Antibody Fv variants against a bacterial FeoA-like protein

The surface covered by the binder consisted mainly of β-strands, bordered by the target's two chain ends, a loop and a short stretch of helix. The target was a bacterial ferrous iron transporter FeoA-like domain-containing protein, and the binder was an antibody Fv.

Target sequence: MMPLSSVPPGKYRIAEIAGGRNFLMRLSNMGVLKGDMITVIKPAPGPVIIAKGQTRIGIGPGMANRIYVVPQA

Starting Fv: VH: QVQLVQSGAEVKKPGASVKVSCKAFGYTFTKLLIHWVRQAPGQGLEWVGWIDPNIGYANYAQKFQGRVTMTRDTSISTAYMELSRLRSDDTAVYYCARLSTLRRGYVALDYWGQGTMVTVSS VL: DIQMTQSPSSVSASVGDRVTIACRASQSISKALNWYQQRPGKAPQLLIYAASRLQSGVPSRFSGSGSGTDFTLTINSLQPEDFATYYCQQAYNPRLTFGGGTKLEIK

Predicted starting complex, target first:
Amino acid sequence: MMPLSSVPPGKYRIAEIAGGRNFLMRLSNMGVLKGDMITVIKPAPGPVIIAKGQTRIGIGPGMANRIYVVPQA
Amino acid sequence: QVQLVQSGAEVKKPGASVKVSCKAFGYTFTKLLIHWVRQAPGQGLEWVGWIDPNIGYANYAQKFQGRVTMTRDTSISTAYMELSRLRSDDTAVYYCARLSTLRRGYVALDYWGQGTMVTVSS
Amino acid sequence: DIQMTQSPSSVSASVGDRVTIACRASQSISKALNWYQQRPGKAPQLLIYAASRLQSGVPSRFSGSGSGTDFTLTINSLQPEDFATYYCQQAYNPRLTFGGGTKLEIK
């Protein structure tokens, strides 16, 4: 399991989020939840661009450091 | 030359605490998670937990929740594991290992420390 | 947590033999399965990641296969330095779990 800020492009599942209630709410408002299946399109450095279904989401470096993912086949 | 160097062997009495250090060399310490794994004499490998050295966030195995604390000092590239209220069945070799992202985003513990023997005896 | 079951717990074999070690996960872990070798008195070393990918510097006599719940480590033409304990480990869940180990002994 690695921070989202450290992974190459590929398919992942969000396995852990390091943050309190307010941070989880901000991610949820962006459509980002623990257990989600995502595709990393553009890795760090800079914002990480992920796809969740048909939606693309830009994740800033501070947030990406607190989202942990595992690879999916 | 990636290397993880751990502190020396410890002998403790039941009820005491132990703090094991793990100093990283040859890579950017804050970029990779550090896992702690222990092995009782003649037994298999048991996961204790991990720490993200970048932000200091840690996650522990249920068995150790409430007794283990993982910290780090980024200025000296060192991770720590502290285990409190020691009992005889905590006697084990304690390893640190880094979790690396390998091909296609798969992860593994690719470099391990030499291990720290912790003996808990009356 | 995901339970990992290894079999056999020990194997007795001769130099030059082909040895197969099995690992089963309690749920599908896709290809998120690693193998480690631990020689006596030493720290574990990564052999195989992603079920079948050899770590750099690992001899080609080692191979891994499987996906889902059932995985195999194979050592072709066993060498004296291969007498060690082997562990599988799932990396699908951030709460890592290891198999019970397989001790490979010289016959």

All structures and outcomes here were computed rather than measured, so every effect on binding is a prediction. Binder residues carry H: for the heavy chain or L: for the light chain, and target residues have no prefix. Numbering runs sequentially along each chain and follows no antibody scheme. Each step was built on and compared with the current lead, the best design up to that point.

1. H:K31→W replaced a CDR-H1 lysine that only grazed M2 and S6. Next to the starting design, the variant was predicted to bind far worse, and it was dropped. No reliable pose emerged. Losing such faint contacts hardly explained so large a fall, although the bulky indole may have been difficult to accommodate.

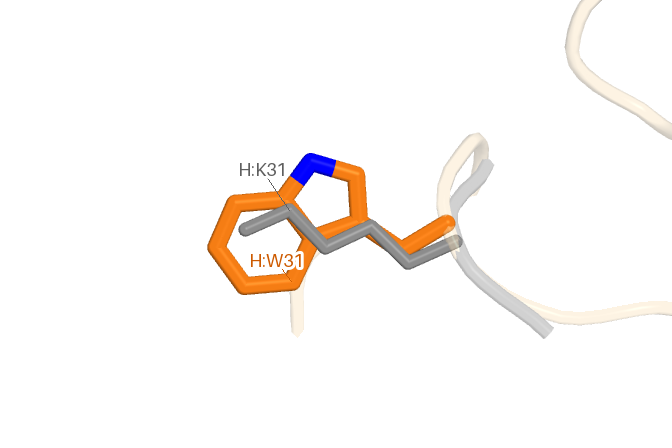
H:K31→W, with the old side chain gray and the new one orange; target residues, blue in other close-ups, were too distant to draw. In every panel, a dashed line is a polar contact in that particular model; the description keeps to bonds found in a majority of the models.

2. H:G105→F added an aromatic ring in CDR-H3, where glycine had brushed Y12 and P71. In the model this was a roughly neutral change for binding, so glycine stayed. The ring rested on P71, while H:W50 gained packing against E16 and H:N59 a hydrogen bond to it. These additions may have been offset by the loss of glycine's backbone freedom.

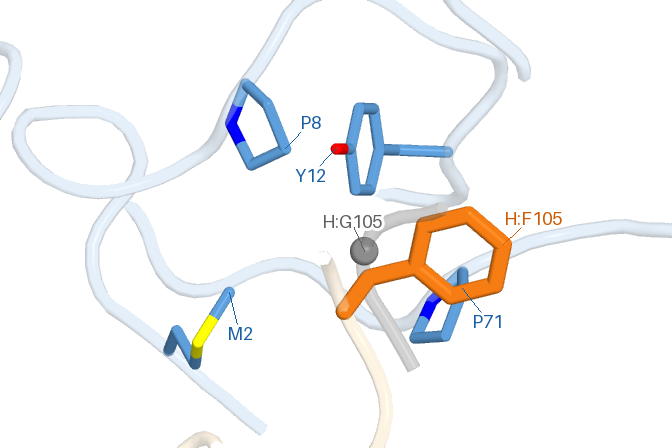
H:G105→F with target residues M2, P8, Y12 and P71.

3. L:A32→L enlarged a CDR-L1 residue that had no steady contact with the target. The substitution seemed to enhance predicted affinity and was carried forward. Leucine just reached V70 and P71. Both are nonpolar, so the longer aliphatic side chain probably began to cover a hydrophobic patch beyond alanine's reach.

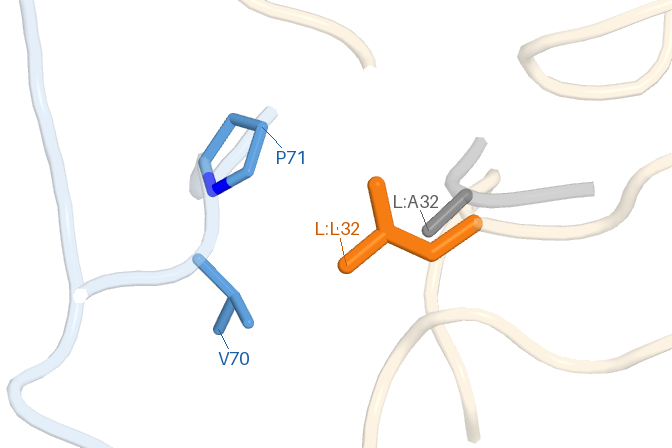
L:A32→L with target residues V70 and P71.

4. H:W50→I, H:D52→M and L:Y92→W came together. In CDR-H2, the tryptophan had lain against M1 and Y68, and the aspartate had touched and hydrogen-bonded to Y68. The CDR-L3 tyrosine had held R13 through packing and a backbone hydrogen bond. The computed consequence was greatly weakened binding, and the set was discarded. The variant had no dependable pose. Removing both an aromatic surface and a polar partner from Y68 was a plausible cause, but this step could not apportion the blame.

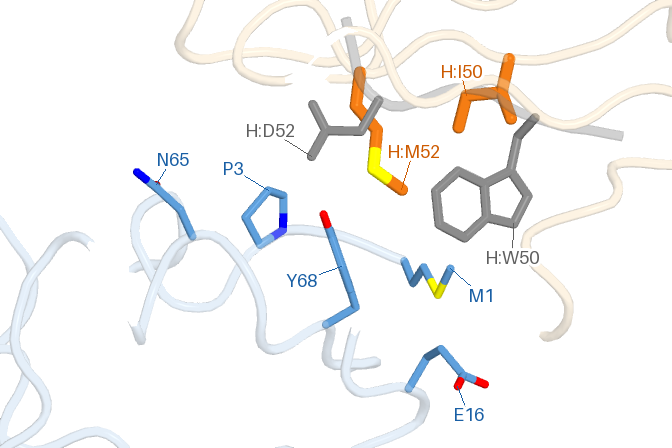
H:D52→M and H:W50→I with target residues M1, P3, E16, N65 and Y68.

5. L:P94→S exchanged a CDR-L3 proline that sat against M1 and A15. By prediction this was likely a better binder, and it became the current lead. Serine kept the M1 contact and formed a hydrogen bond to E16 in place of the packing on A15. A small hydroxyl-bearing residue probably suited a spot so close to a carboxylate.

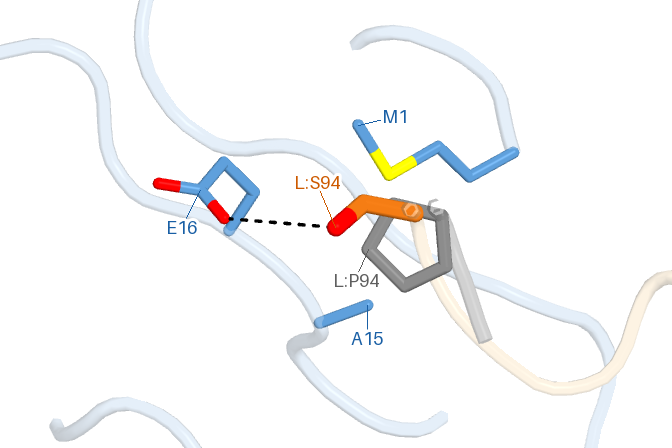
L:P94→S with target residues M1, A15 and E16.

6. H:W50→V shrank the tryptophan, which by now contacted M1, E16 and Y68. Compared with the current lead, the variant was expected to bind far worse, so tryptophan remained. The Fv could not be placed on the target with any certainty. A small branched side chain presumably could not bridge those residues as the indole did, which may also have applied to isoleucine in step 4.

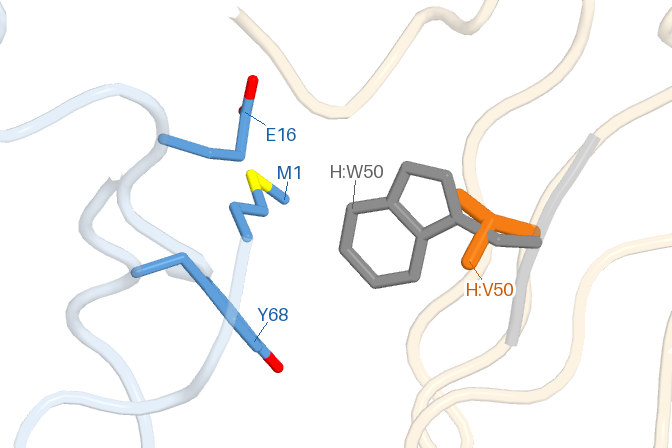
H:W50→V laid onto the earlier design's pose, with target residues M1, E16 and Y68.

7. L:A32→L and L:P94→S were both in place when H:L99→E put a charge in CDR-H3, where leucine had leaned on M1. Introduced into this binder, it was a major setback for predicted binding and was not kept. No convincing complex resulted. Methionine offers a carboxylate little to replace the water it loses on burial, so this position probably needed a nonpolar residue.

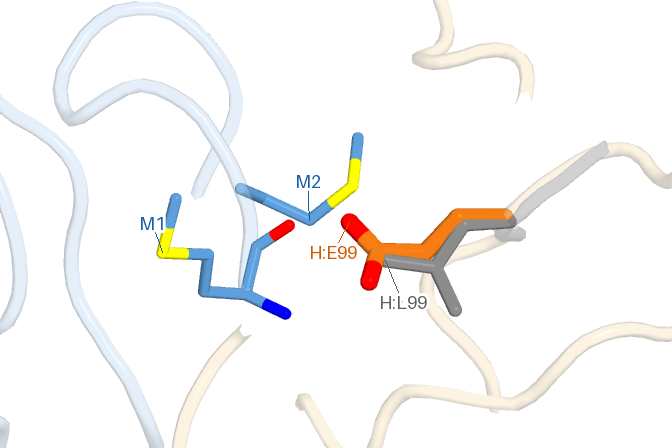
H:L99→E laid onto the earlier design's pose, with target residues M1 and M2.

8. H:V107→P altered a CDR-H3 valine in contact with M2. It appeared to raise modelled affinity and joined the current lead. Proline settled against M1 and P71, and L:L32 closed onto V70, although H:Y57 lost its hydrogen bond to E16. The rigid ring may have held the loop in a shape that fitted this nonpolar surface.

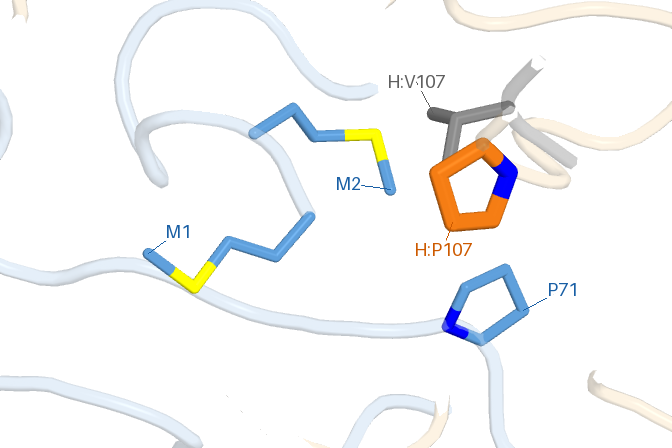
H:V107→P with target residues M1, M2 and P71.

9. H:L33→F made an aromatic residue of the CDR-H1 leucine that rested on M1. The predicted consequence was much weaker binding, and leucine was retained. Phenylalanine reached M1, P3 and Y68, and H:Y57 regained its bond to E16 and its packing on Y68. However, H:P107 lost its packing on M1, as did L:S94 on E16. The ring may have made its contacts at the expense of its neighbours' fit.

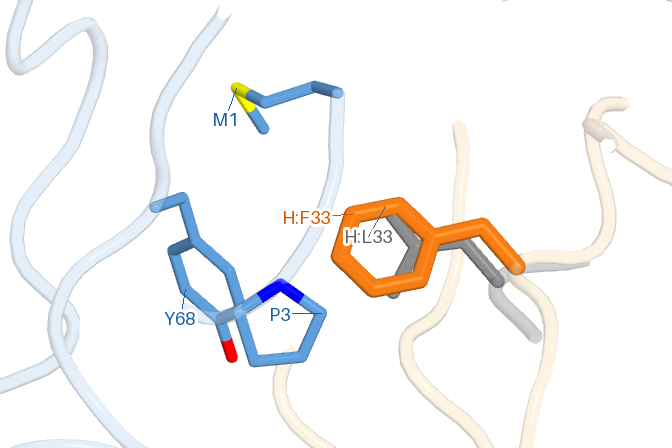
H:L33→F with target residues M1, P3 and Y68.

10. H:Y57→F removed the hydroxyl from a CDR-H2 tyrosine lying over A18. In the model the variant was likely on par with the current lead, which stayed unchanged. Phenylalanine covered A18 too, suggesting that the hydroxyl contributed little at this stage.

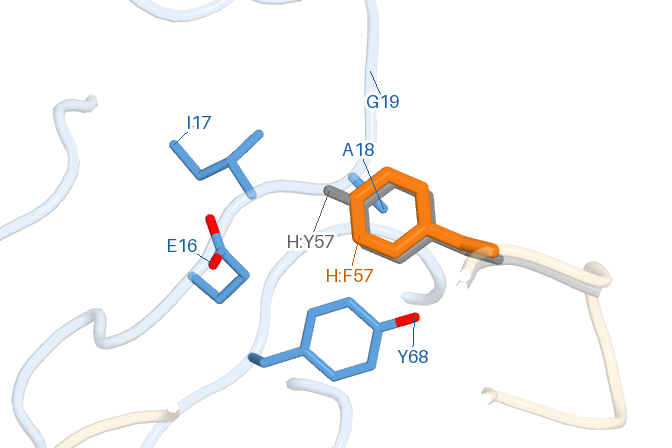
H:Y57→F with target residues E16, I17, A18, G19 and Y68.

11. H:N54→V, L:S30→R and L:N93→S changed residues in CDR-H2, CDR-L1 and CDR-L3 that had only skimmed N65, A73 and A15, respectively. Next to the current lead, this variant was predicted to bind better, and all three were carried forward. Arginine lay against A73, while the valine and serine made no lasting contact. H:L33 lost its packing on M1, and H:P107 on both M1 and P71. Arginine's reach may have helped, but no substitution was isolated, and the contacts did not clearly explain the gain.

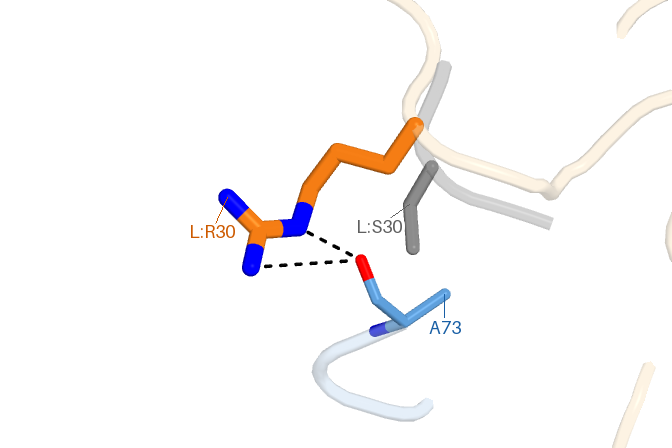
L:S30→R with target residue A73.

12. H:T101→N replaced a CDR-H3 threonine that sat against M2. The change was about neutral for computed binding, so threonine stayed. Asparagine kept that contact and hydrogen-bonded to the backbone of M1, and H:Y57 again bonded to E16. The new bonds perhaps did little more than replace bonds to water.

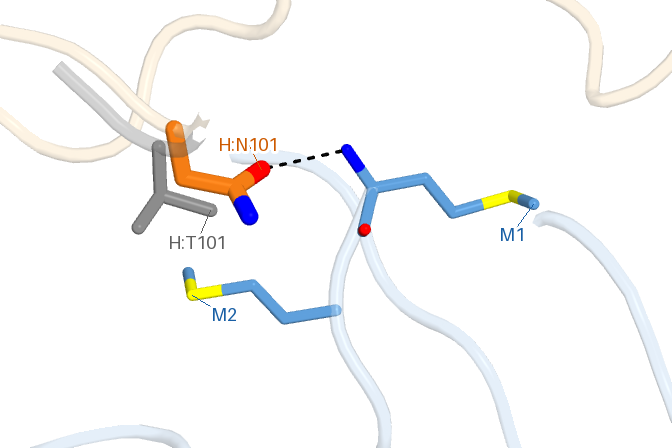
H:T101→N with target residues M1 and M2.

13. H:Y57→L swapped the ring over A18 for a branched aliphatic side chain. It seemed to diminish predicted affinity sharply and was set aside. Leucine met Y68 instead, and the pose shifted. H:L33 now touched P3, H:V54 touched N65, and H:T101 hydrogen-bonded to the backbone of S6. Meanwhile E16 lost its packing with H:W50 and its bond to H:N59, and H:L99 came away from M1. Read with step 10, this suggested that a flat ring here helped to seat the whole Fv.

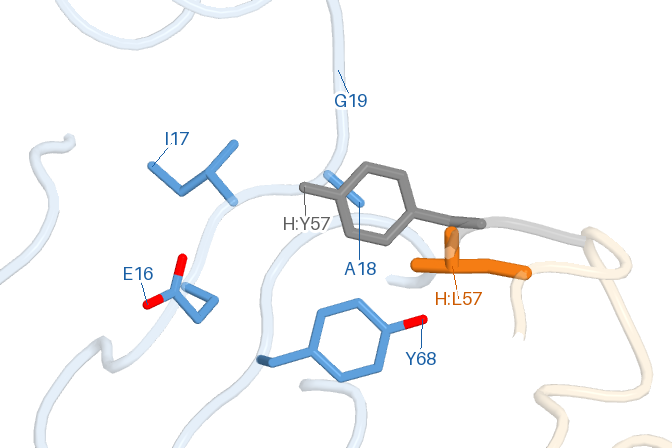
H:Y57→L with target residues E16, I17, A18, G19 and Y68.

14. L:S94→G removed a side chain tucked against M1 and E16. The modelled consequence was severely weakened binding, and serine was kept. No trustworthy pose was obtained. Since both proline and serine had supported a complex, glycine may have left a gap beside M1 or made CDR-L3 too flexible.

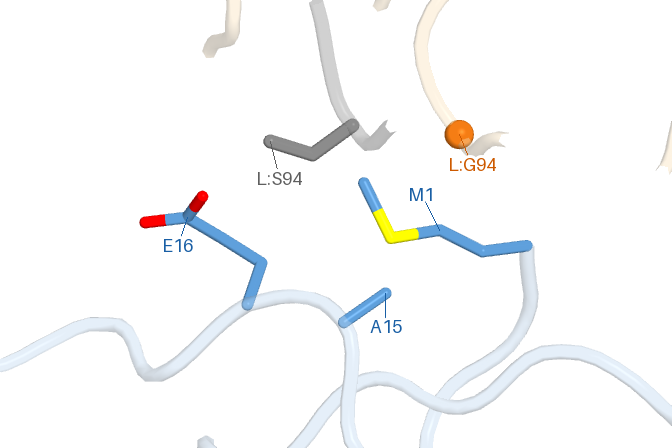
L:S94→G with target residues M1, A15 and E16.

15. H:N59→D, H:Y106→K and L:Y92→K each introduced a charge. The CDR-H2 asparagine had hydrogen-bonded to E16, the CDR-H3 tyrosine had covered P71 and A73, and the light-chain tyrosine had engaged R13. By prediction the variant was likely a far poorer binder than the current lead, and it went no further. Its position on the target was left uncertain. Aspartate near E16 and lysine near R13 could each have met repulsion, and aromatic packing was probably lost, but these effects were not separated.

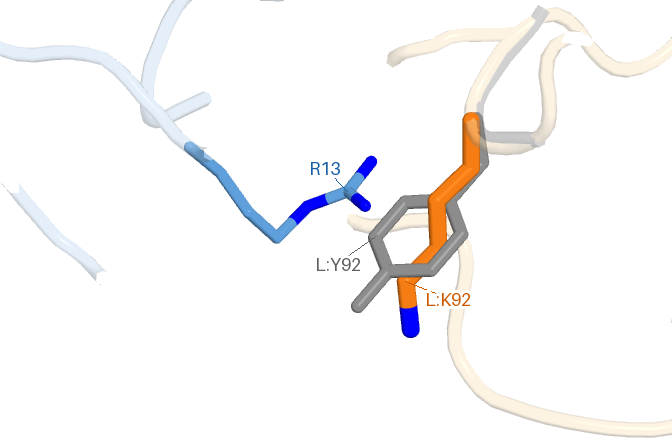
L:Y92→K laid onto the earlier design's pose, with target residue R13.

16. H:L33→W enlarged a leucine that by then made only glancing contact with M1 and Y68. Against the current lead, the variant was predicted to bind worse and was not adopted. The indole pressed on both residues, but H:W50 lost its packing on them, and H:N59 its bond to E16. As in step 9, an aromatic ring here seemed to compete with its neighbours. Size alone did not explain why phenylalanine had cost more, though the two were tried in different leads.

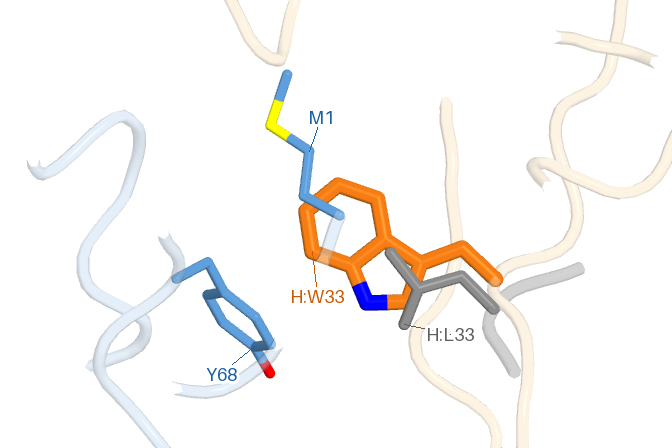
H:L33→W with target residues M1 and Y68.

The best design overall was the one from step 11, carrying H:N54→V, H:V107→P, L:S30→R, L:A32→L, L:N93→S and L:P94→S. It was predicted to bind far better than the starting Fv, and its interface was modelled with confidence.

Final Fv: VH: QVQLVQSGAEVKKPGASVKVSCKAFGYTFTKLLIHWVRQAPGQGLEWVGWIDPVIGYANYAQKFQGRVTMTRDTSISTAYMELSRLRSDDTAVYYCARLSTLRRGYPALDYWGQGTMVTVSS VL: DIQMTQSPSSVSASVGDRVTIACRASQSIRKLLNWYQQRPGKAPQLLIYAASRLQSGVPSRFSGSGSGTDFTLTINSLQPEDFATYYCQQAYSSRLTFGGGTKLEIK

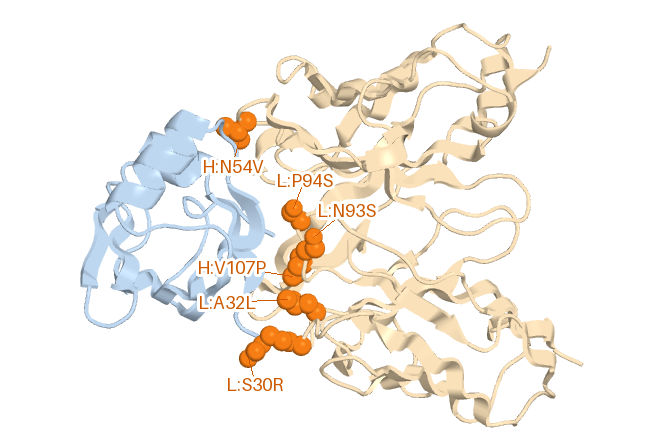
The whole final complex, with the target pale blue, the binder pale orange and the side chains that differ from the start as orange spheres.

Against this target, the predictions favored an interface centred on M1, E16 and Y68. They favored tryptophan at H:50 to span all three, a nonpolar leucine at H:99 against M1, and serine at L:94 beside M1 and E16. At H:57, either tyrosine or phenylalanine supplied the ring over A18. H:D52 and H:N59 provided hydrogen bonds to Y68 and E16, while L:Y92 held R13 and H:Y106 covered P71 and A73, although these four were only ever changed in groups.

Around that centre, the predictions favored leucine at L:32 near V70 and proline at H:107, with arginine at L:30 supported only as part of a set. They argued against aromatic bulk at H:31 or H:33, smaller aliphatic residues at H:50 or H:57, a negative charge at H:99 and glycine at L:94. Extra contacts alone did not ensure better predicted binding, least of all when they displaced existing ones around M1, E16 and Y68.